Scientist: A tryptophan on one strand of the target, an RNase H type-1 domain-containing protein, marks the site for this 94-residue minibinder.

The target is: MIRVNTDAAYNPKNKKAGLGIVITGPGFHEQIAIPLETSPNNHTAEFQALIYALNWLVDHDLTSQMVFVACDSKALTQVIHNEGSKNEAYQKYLESILALRENFQLITFDWVPESQNKGADNLAKQALRKAQKDT

The starting binder is: SHHISPEDKALALELIPPLMRETRAQILDPAKHAFLSSLSDEDLEQMLVIQAKKQLFKRGLPEKVEKVGRDFAKHAPEQARKARAYLAEVAAAQ

Here is the predicted structure of the unmutated complex.
């Protein structure tokens, strides 16, 4: 069994984002923080975090176990469960998620309150800070 | 919580038990029986809770998911036992 938590942090003033991903499985615990130089908005960043996590699992051959994915966005969860969105800007991201889902023996998508997603939230904020700093 | 409204208590008593029974039936996809049989009781219970929460989203009630989450968990052990018994019965008939 694998547990995935995803979140995104977004600054609308500079359009930078951070993706936060926690992946926990048998004998491993991965913490991933991805700075994005640009994202169109917070909701797109949330889709991007989920897509990154699913690709990571596919690339690491972790698709044959039960996978529980959790996020704290009701809007994202609703779009996934409906397999549709009125917002055409989200269609390509949704299509990517639905296509990636087909690689998995059994995967579920859950909404959790923010208090149960703090690890991914902290990584997303860390990644956003990296995206905003001069290096 | 001591902050459960009378409306949310009625929701828990009237909607959640039949929803959990429906969810159990929905997850028992014949193509997935072998994989479902391999899950731990804990994972099967969690899957049932998540799928029941999904049904609230699909019914246009996403705002209720947080408030009734404990009630899904209360019913999950019984529904997991029934799912397990069904899977064993089907396997024995083959």
């Amino acid at each position: 069994m694998i547990r995935v938590n995803t979140d995104a942090a977004y600054n609308p003033k500079n359009k930078k984002a951070g993706l936060g991903i926690v992946i926990t499985g048998p004998g491993f615990h991965e913490q991933i923080a991805i700075p994005l130089e640009t994202s169109p908005n917070n909701h797109t960043a949330e889709f991007q975090a989920l897509i990154y996590a699913l690709n990571w699992l596919v690339d690491h051959d972790l698709t044959s176990q039960m996978v529980f994915v959790a996020c704290d966005s009701k809007a994202l969860t609703q779009v996934i469960h409906n397999e549709g969105s009125k917002n055409e800007a989200y269609q390509k991201y949704l299509e990517s998620i639905l296509a990636l889902r087909e690689n998995f023996q059994l995967i579920t998508f859950d909404w959790v309150p923010e208090s149960q997603n703090k690890g991914a939230d902290n990584l997303a904020k860390q990644a956003l800070r990296k995206a905003q700093k001069d290096t | 919580s001591h902050h459960i409204s009378p409306e949310d208590k009625a929701l828990a008593l009237e909607l959640i038990p039949p929803l959990m029974r429906e969810t159990r039936a929905q997850i028992l996809d014949p193509a997935k029986h072998a994989f479902l049989s391999s899950l731990s009781d804990e994972d099967l219970e969690q899957m049932l809770v998540i799928q029941a929460k999904k049904q609230l989203f699909k019914r246009g009630l996403p705002e209720k998911v947080e408030k009734v989450g404990r009630d899904f968990a209360k019913h999950a052990p019984e529904q997991a036992r029934k799912a397990r018994a069904y899977l064993a019965e089907v396997a024995a008939a083959q």

What kind of evidence do we have?

Colleague: Every structure and outcome here is computed; none is measured. Each edit changes the binder and is compared with the working design, the best so far.

Scientist: The first step is F35Y. In binder helix 2, Phe35 rests against the target's Gln65, Met66, Gln105 and Leu106. What happens?

Colleague: It scores far below the start, which we keep. No reliable pose emerges. The added hydroxyl may be too bulky or polar beside the target's Met66 and Leu106.

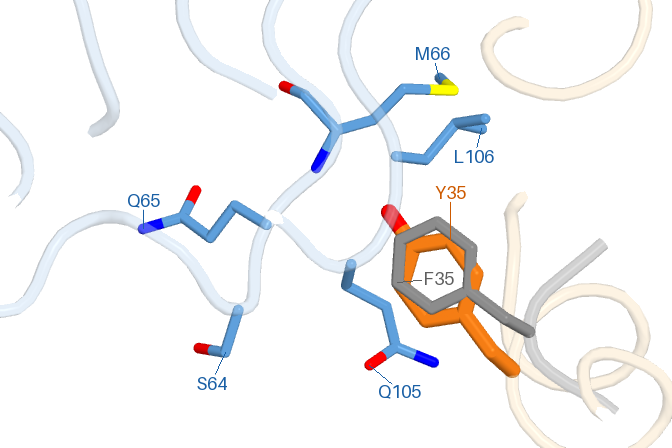
F35Y, with the old side chain gray, the new one orange, and target Ser64, Gln65, Met66, Gln105 and Leu106 blue. Here and below, any dashes link polar atoms that lie close in one sampled model; the description keeps to bonds found in a majority of the models.

Scientist: And K32M? Lys32, on the same helix, hydrogen-bonds to the backbone of target Gln105.

Colleague: Computed binding goes down sharply, and the binder's placement becomes uncertain. Methionine cannot donate that bond, though losing a charged side chain may matter more.

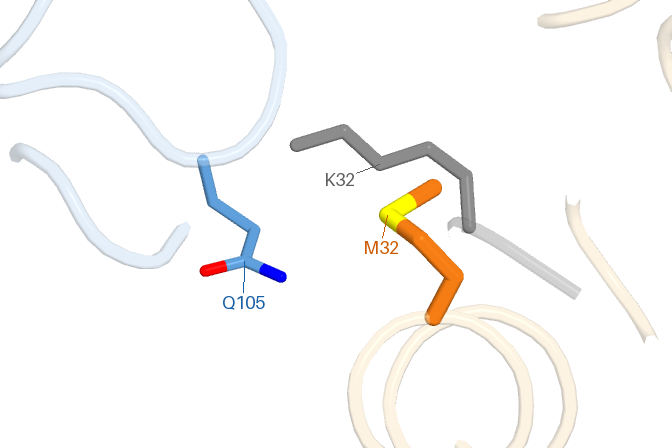
K32M beside target Gln105.

Scientist: Next is F57P, in helix 3. Phe57 touches the target's Lys74, Thr77, Gln78, His81 and Trp111, and its backbone hydrogen-bonds to Gln78.

Colleague: The predicted effect is strongly negative, with no dependable complex. Proline removes a broad aromatic surface and probably distorts the helix too.

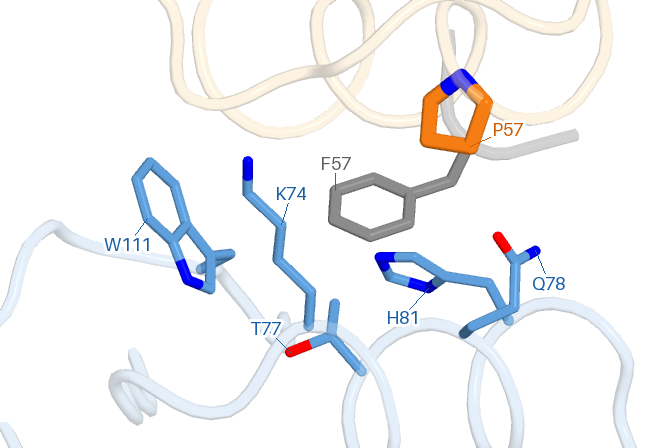
F57P laid onto the earlier pose, with target Lys74, Thr77, Gln78, His81 and Trp111.

Scientist: What about D43N? Asp43, in helix 3, lies against target Met1 and Phe68.

Colleague: It is predicted to bind far worse, without a settled pose. The edit removes a charge but keeps the shape, and those packing contacts don't explain so large a drop.

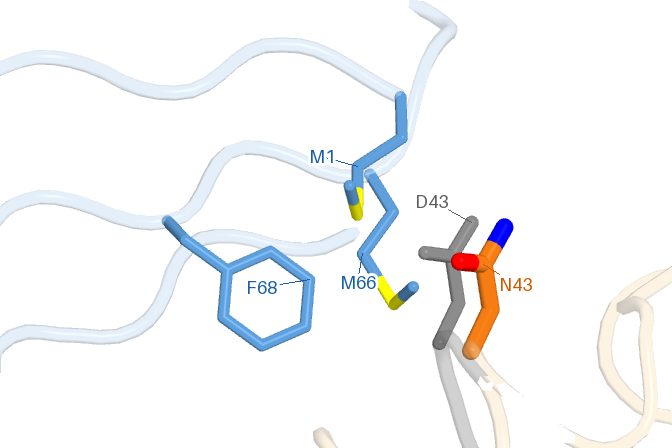
D43N near target Met1, Met66 and Phe68.

Scientist: L39I changes a loop leucine that touches target Met66. How does it fare?

Colleague: Far below the start. Ile39 still meets Met66, but binder Pro62 loses its backbone hydrogen bond to target Lys74. Branching closer to the backbone may alter the loop and shift the binder's seating.

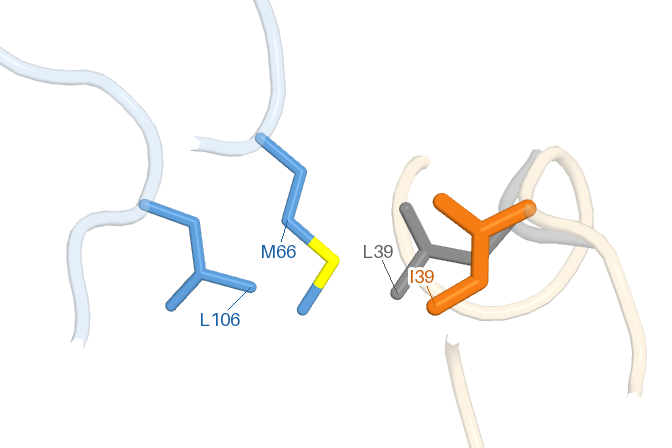
L39I with target Met66 and Leu106.

Scientist: Then M47F, in helix 3, where Met47 contacts target Leu106?

Colleague: It scores above the start and becomes the working design. Phe47 reaches the target's Met66, Phe68 and Thr108. Binder Lys32 loses its hydrogen bond, and Asp43 its contact with Phe68, but the ring probably compensates by covering this largely nonpolar patch more fully.

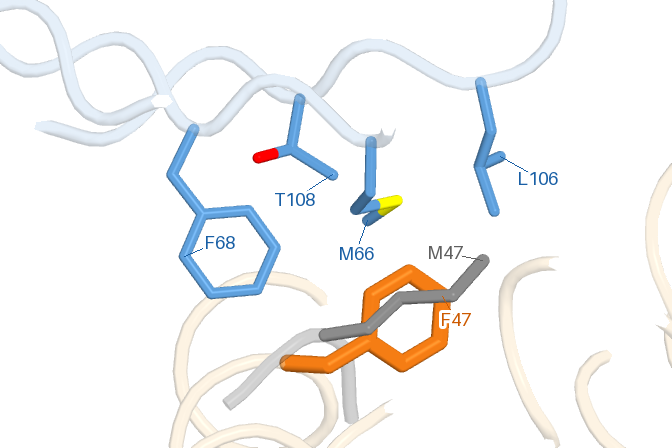
M47F among target Met66, Phe68, Leu106 and Thr108.

Scientist: Lys54, further along helix 3, leans on target His81. What does K54Y do?

Colleague: Computed binding goes down steeply, leaving no trustworthy pose. A rigid ring may not fit where the flexible lysine lies.

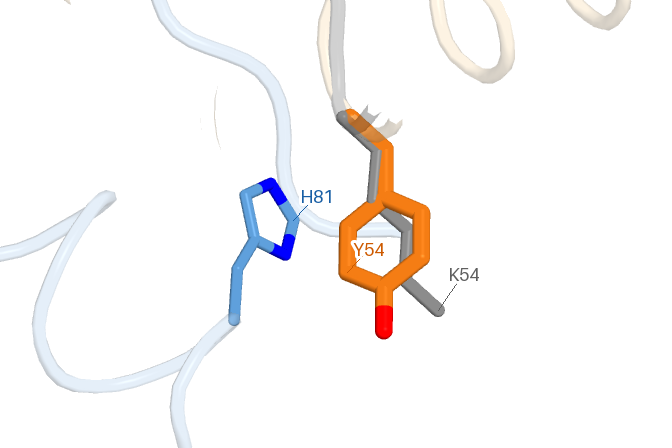
K54Y laid onto the earlier pose, beside target His81.

Scientist: Its neighbour Lys53 forms a salt bridge with target Asp110 and hydrogen-bonds to the backbone of Trp111. What about K53N?

Colleague: That is predicted to bind much worse, and its docking is uncertain. Asparagine is neutral and shorter, so it likely supplies neither the charge nor the reach.

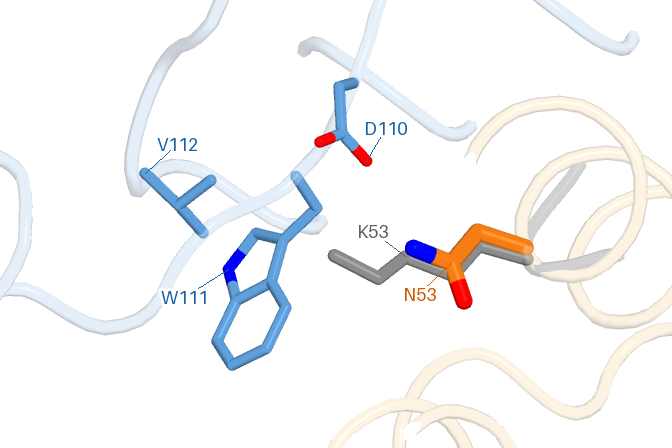
K53N laid onto the earlier pose, with target Asp110, Trp111 and Val112.

Scientist: L39K returns to the loop leucine on target Met66. The result?

Colleague: A large negative predicted effect, with no convincing placement. Charge probably suits that methionine poorly. Given the isoleucine result, leucine's shape seems to matter as well.

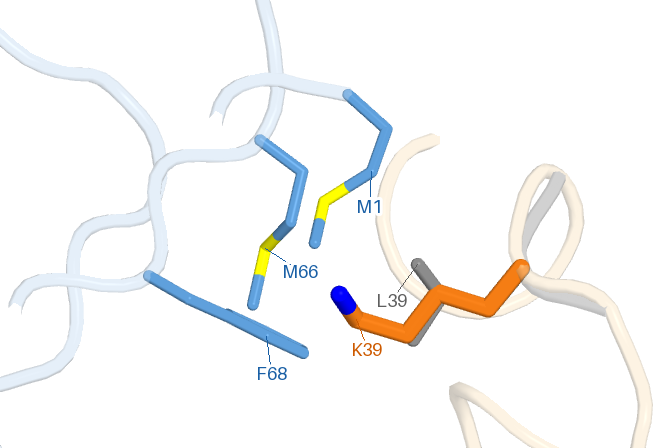
L39K laid onto the earlier pose, near target Met1, Met66 and Phe68.

Scientist: And K58R? Lys58, in helix 3, only grazes target Gln78 and His81.

Colleague: It scores about level, so lysine stays. Arg58 lies against His81 and hydrogen-bonds to its backbone, but such a bond may do little more than replace one with water.

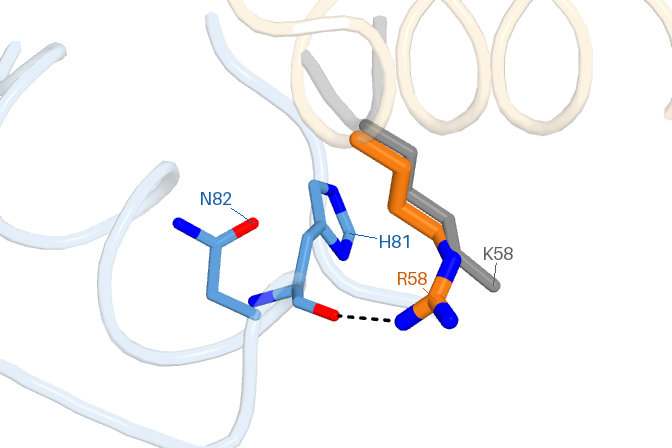
K58R beside target His81 and Asn82.

Scientist: F57L replaces the ring that sits among target Lys74, Thr77, Gln78, His81 and Trp111. How does leucine do?

Colleague: It scores far below the working design, with no reliable pose. Leucine suits helices, so the common problem with proline is probably the missing ring.

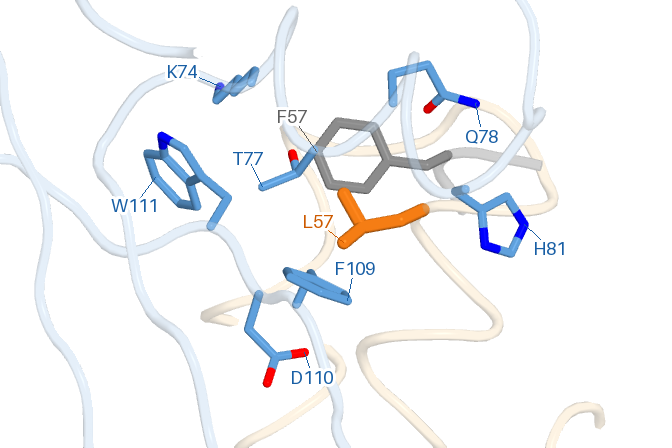
F57L with target residues including Lys74, Thr77, Gln78, His81 and Trp111.

Scientist: Ile50, in helix 3, covers target Phe68, Thr108 and Asp110. What happens with I50K?

Colleague: Computed binding goes far down, and the complex is poorly defined. Although Asp110 is nearby, burying a charge against Phe68 is likely costly.

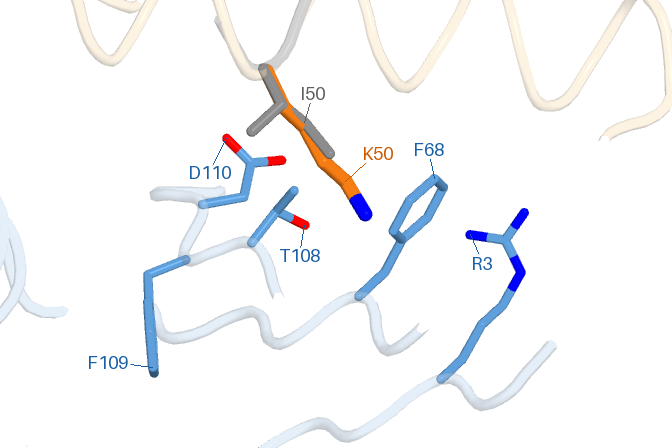
I50K laid onto the earlier pose, with target Arg3, Phe68, Thr108, Phe109 and Asp110.

Scientist: And I50Y, at those same contacts?

Colleague: It too is predicted to bind far worse, without a clear pose. Together, these edits suggest that the space over the target's strands suits a compact, nonpolar side chain.

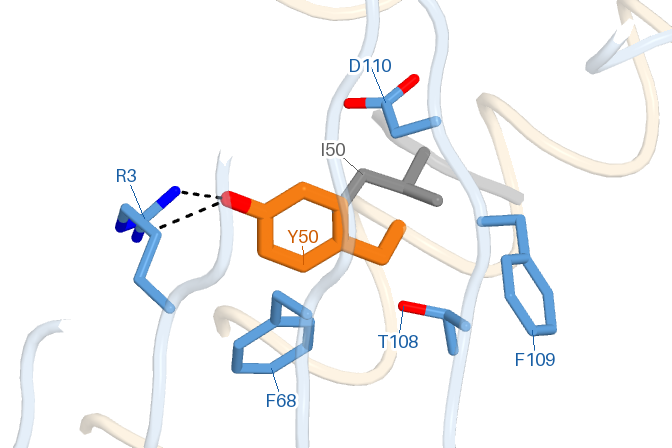
I50Y with target Arg3, Phe68, Thr108, Phe109 and Asp110.

Scientist: In helix 4, Glu66 touches target Trp111. What does E66A change?

Colleague: Computed binding holds about steady, and glutamate stays. Alanine still touches Trp111, suggesting that the acidic tip contributes little.

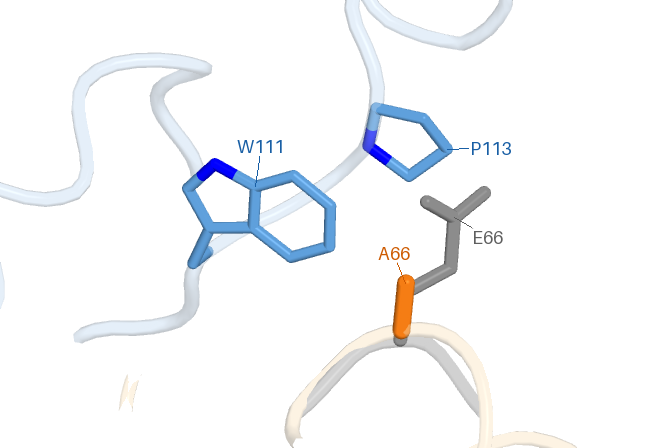
E66A near target Trp111 and Pro113.

Scientist: Now K32I. In the working design, Lys32 has no consistent target contact.

Colleague: The predicted effect is heavily negative. Ile32 has no consistent contact either, so the interface doesn't explain it. As with methionine, a hydrophobic residue here may disturb the binder itself.

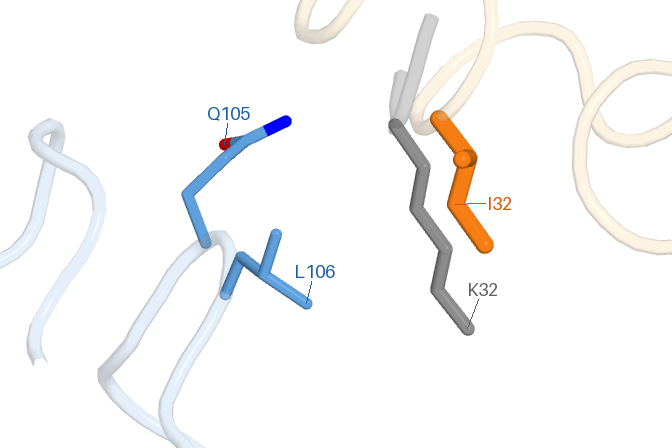
K32I with target Gln105 and Leu106.

Scientist: What about F35I? Phe35 now contacts target Ser64, Gln65, Gln105 and Leu106.

Colleague: Computed binding goes up, and F35I joins M47F in the working design. Ile35 trades Ser64 for Met66 and keeps the rest, while binder Lys32 settles against target Gln105. A smaller nonpolar group may let the helix sit more snugly, which also fits the tyrosine result.

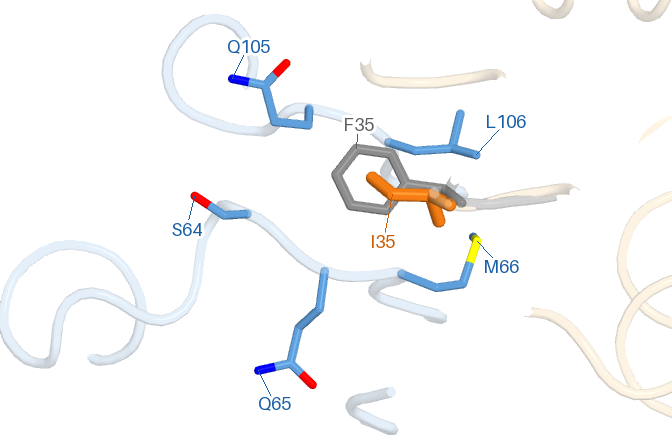
F35I among target Ser64, Gln65, Met66, Gln105 and Leu106.

Scientist: D43N comes up again on this design, where Asp43 touches target Met1 and forms a salt bridge with Arg3. What now?

Colleague: The predicted effect is roughly neutral, so aspartate stays. Asn43 keeps the Met1 contact and hydrogen-bonds to Arg3. The new packing at binder positions 35 and 47 may cushion an edit that cost the start dearly.

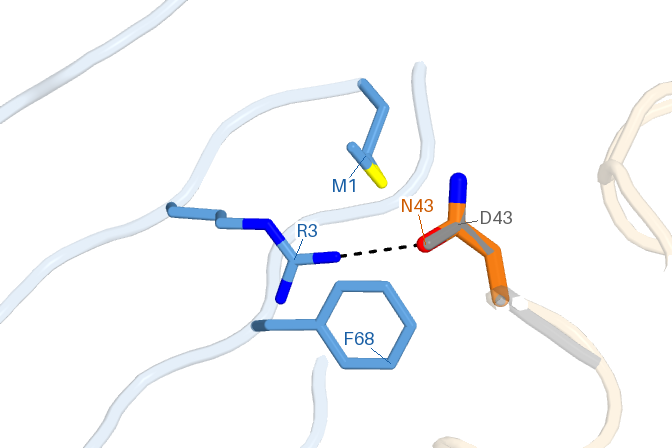
D43N with target Met1, Arg3 and Phe68.

Scientist: And E63D? Glu63, in helix 4, just brushes target Lys74.

Colleague: It scores about the same and isn't carried forward. Asp63 also only skims Lys74, so shortening this side chain probably matters little.

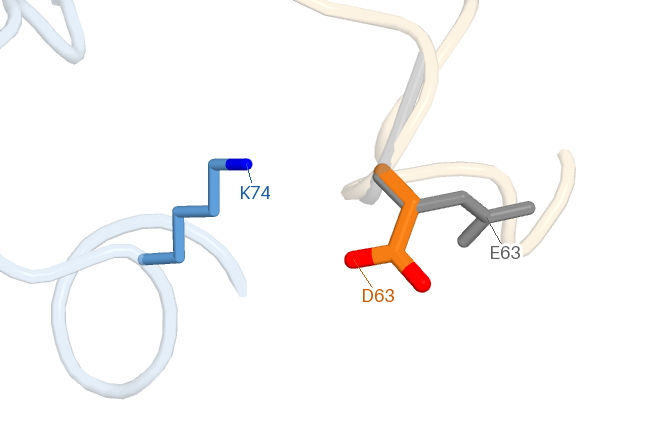
E63D near target Lys74.

Scientist: Which design ranks highest overall?

Colleague: The one carrying M47F and F35I. It is predicted to bind far better than the start, with a confidently modelled interface.

Its sequence is: SHHISPEDKALALELIPPLMRETRAQILDPAKHAILSSLSDEDLEQFLVIQAKKQLFKRGLPEKVEKVGRDFAKHAPEQARKARAYLAEVAAAQ

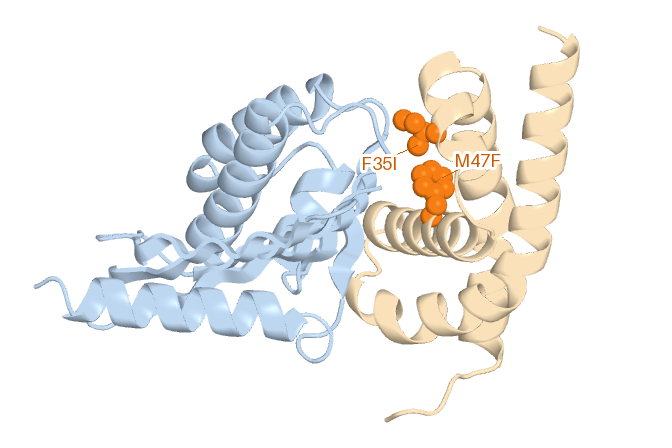
The whole final complex, with the target pale blue, the binder pale orange, and the changed side chains, Ile35 and Phe47, as orange spheres.

Scientist: So what does this target want from a binder?

Colleague: The predictions favor closely fitted nonpolar side chains over the target's Met66, Phe68, Leu106 and Thr108: isoleucine at binder position 35, leucine at 39, phenylalanine at 47 and isoleucine at 50. They also favor an aromatic Phe57 between the target's helix and Trp111, and a long, positive Lys53 reaching target Asp110. Lysine is preferred at binder positions 32 and 54, for less clear reasons. Binder Asp43 and Gln46 make polar contacts with target Arg3, though Gln46 is untested.

They argue against lysine at 39 or 50, isoleucine at 39, tyrosine at 35, 50 or 54, hydrophobic residues at 32, asparagine at 53, and losing the ring at 57. Positions 58, 63 and 66 tolerate the edits tried, while 43 accepts asparagine only in the repacked design, so keeping aspartate there is the safer choice.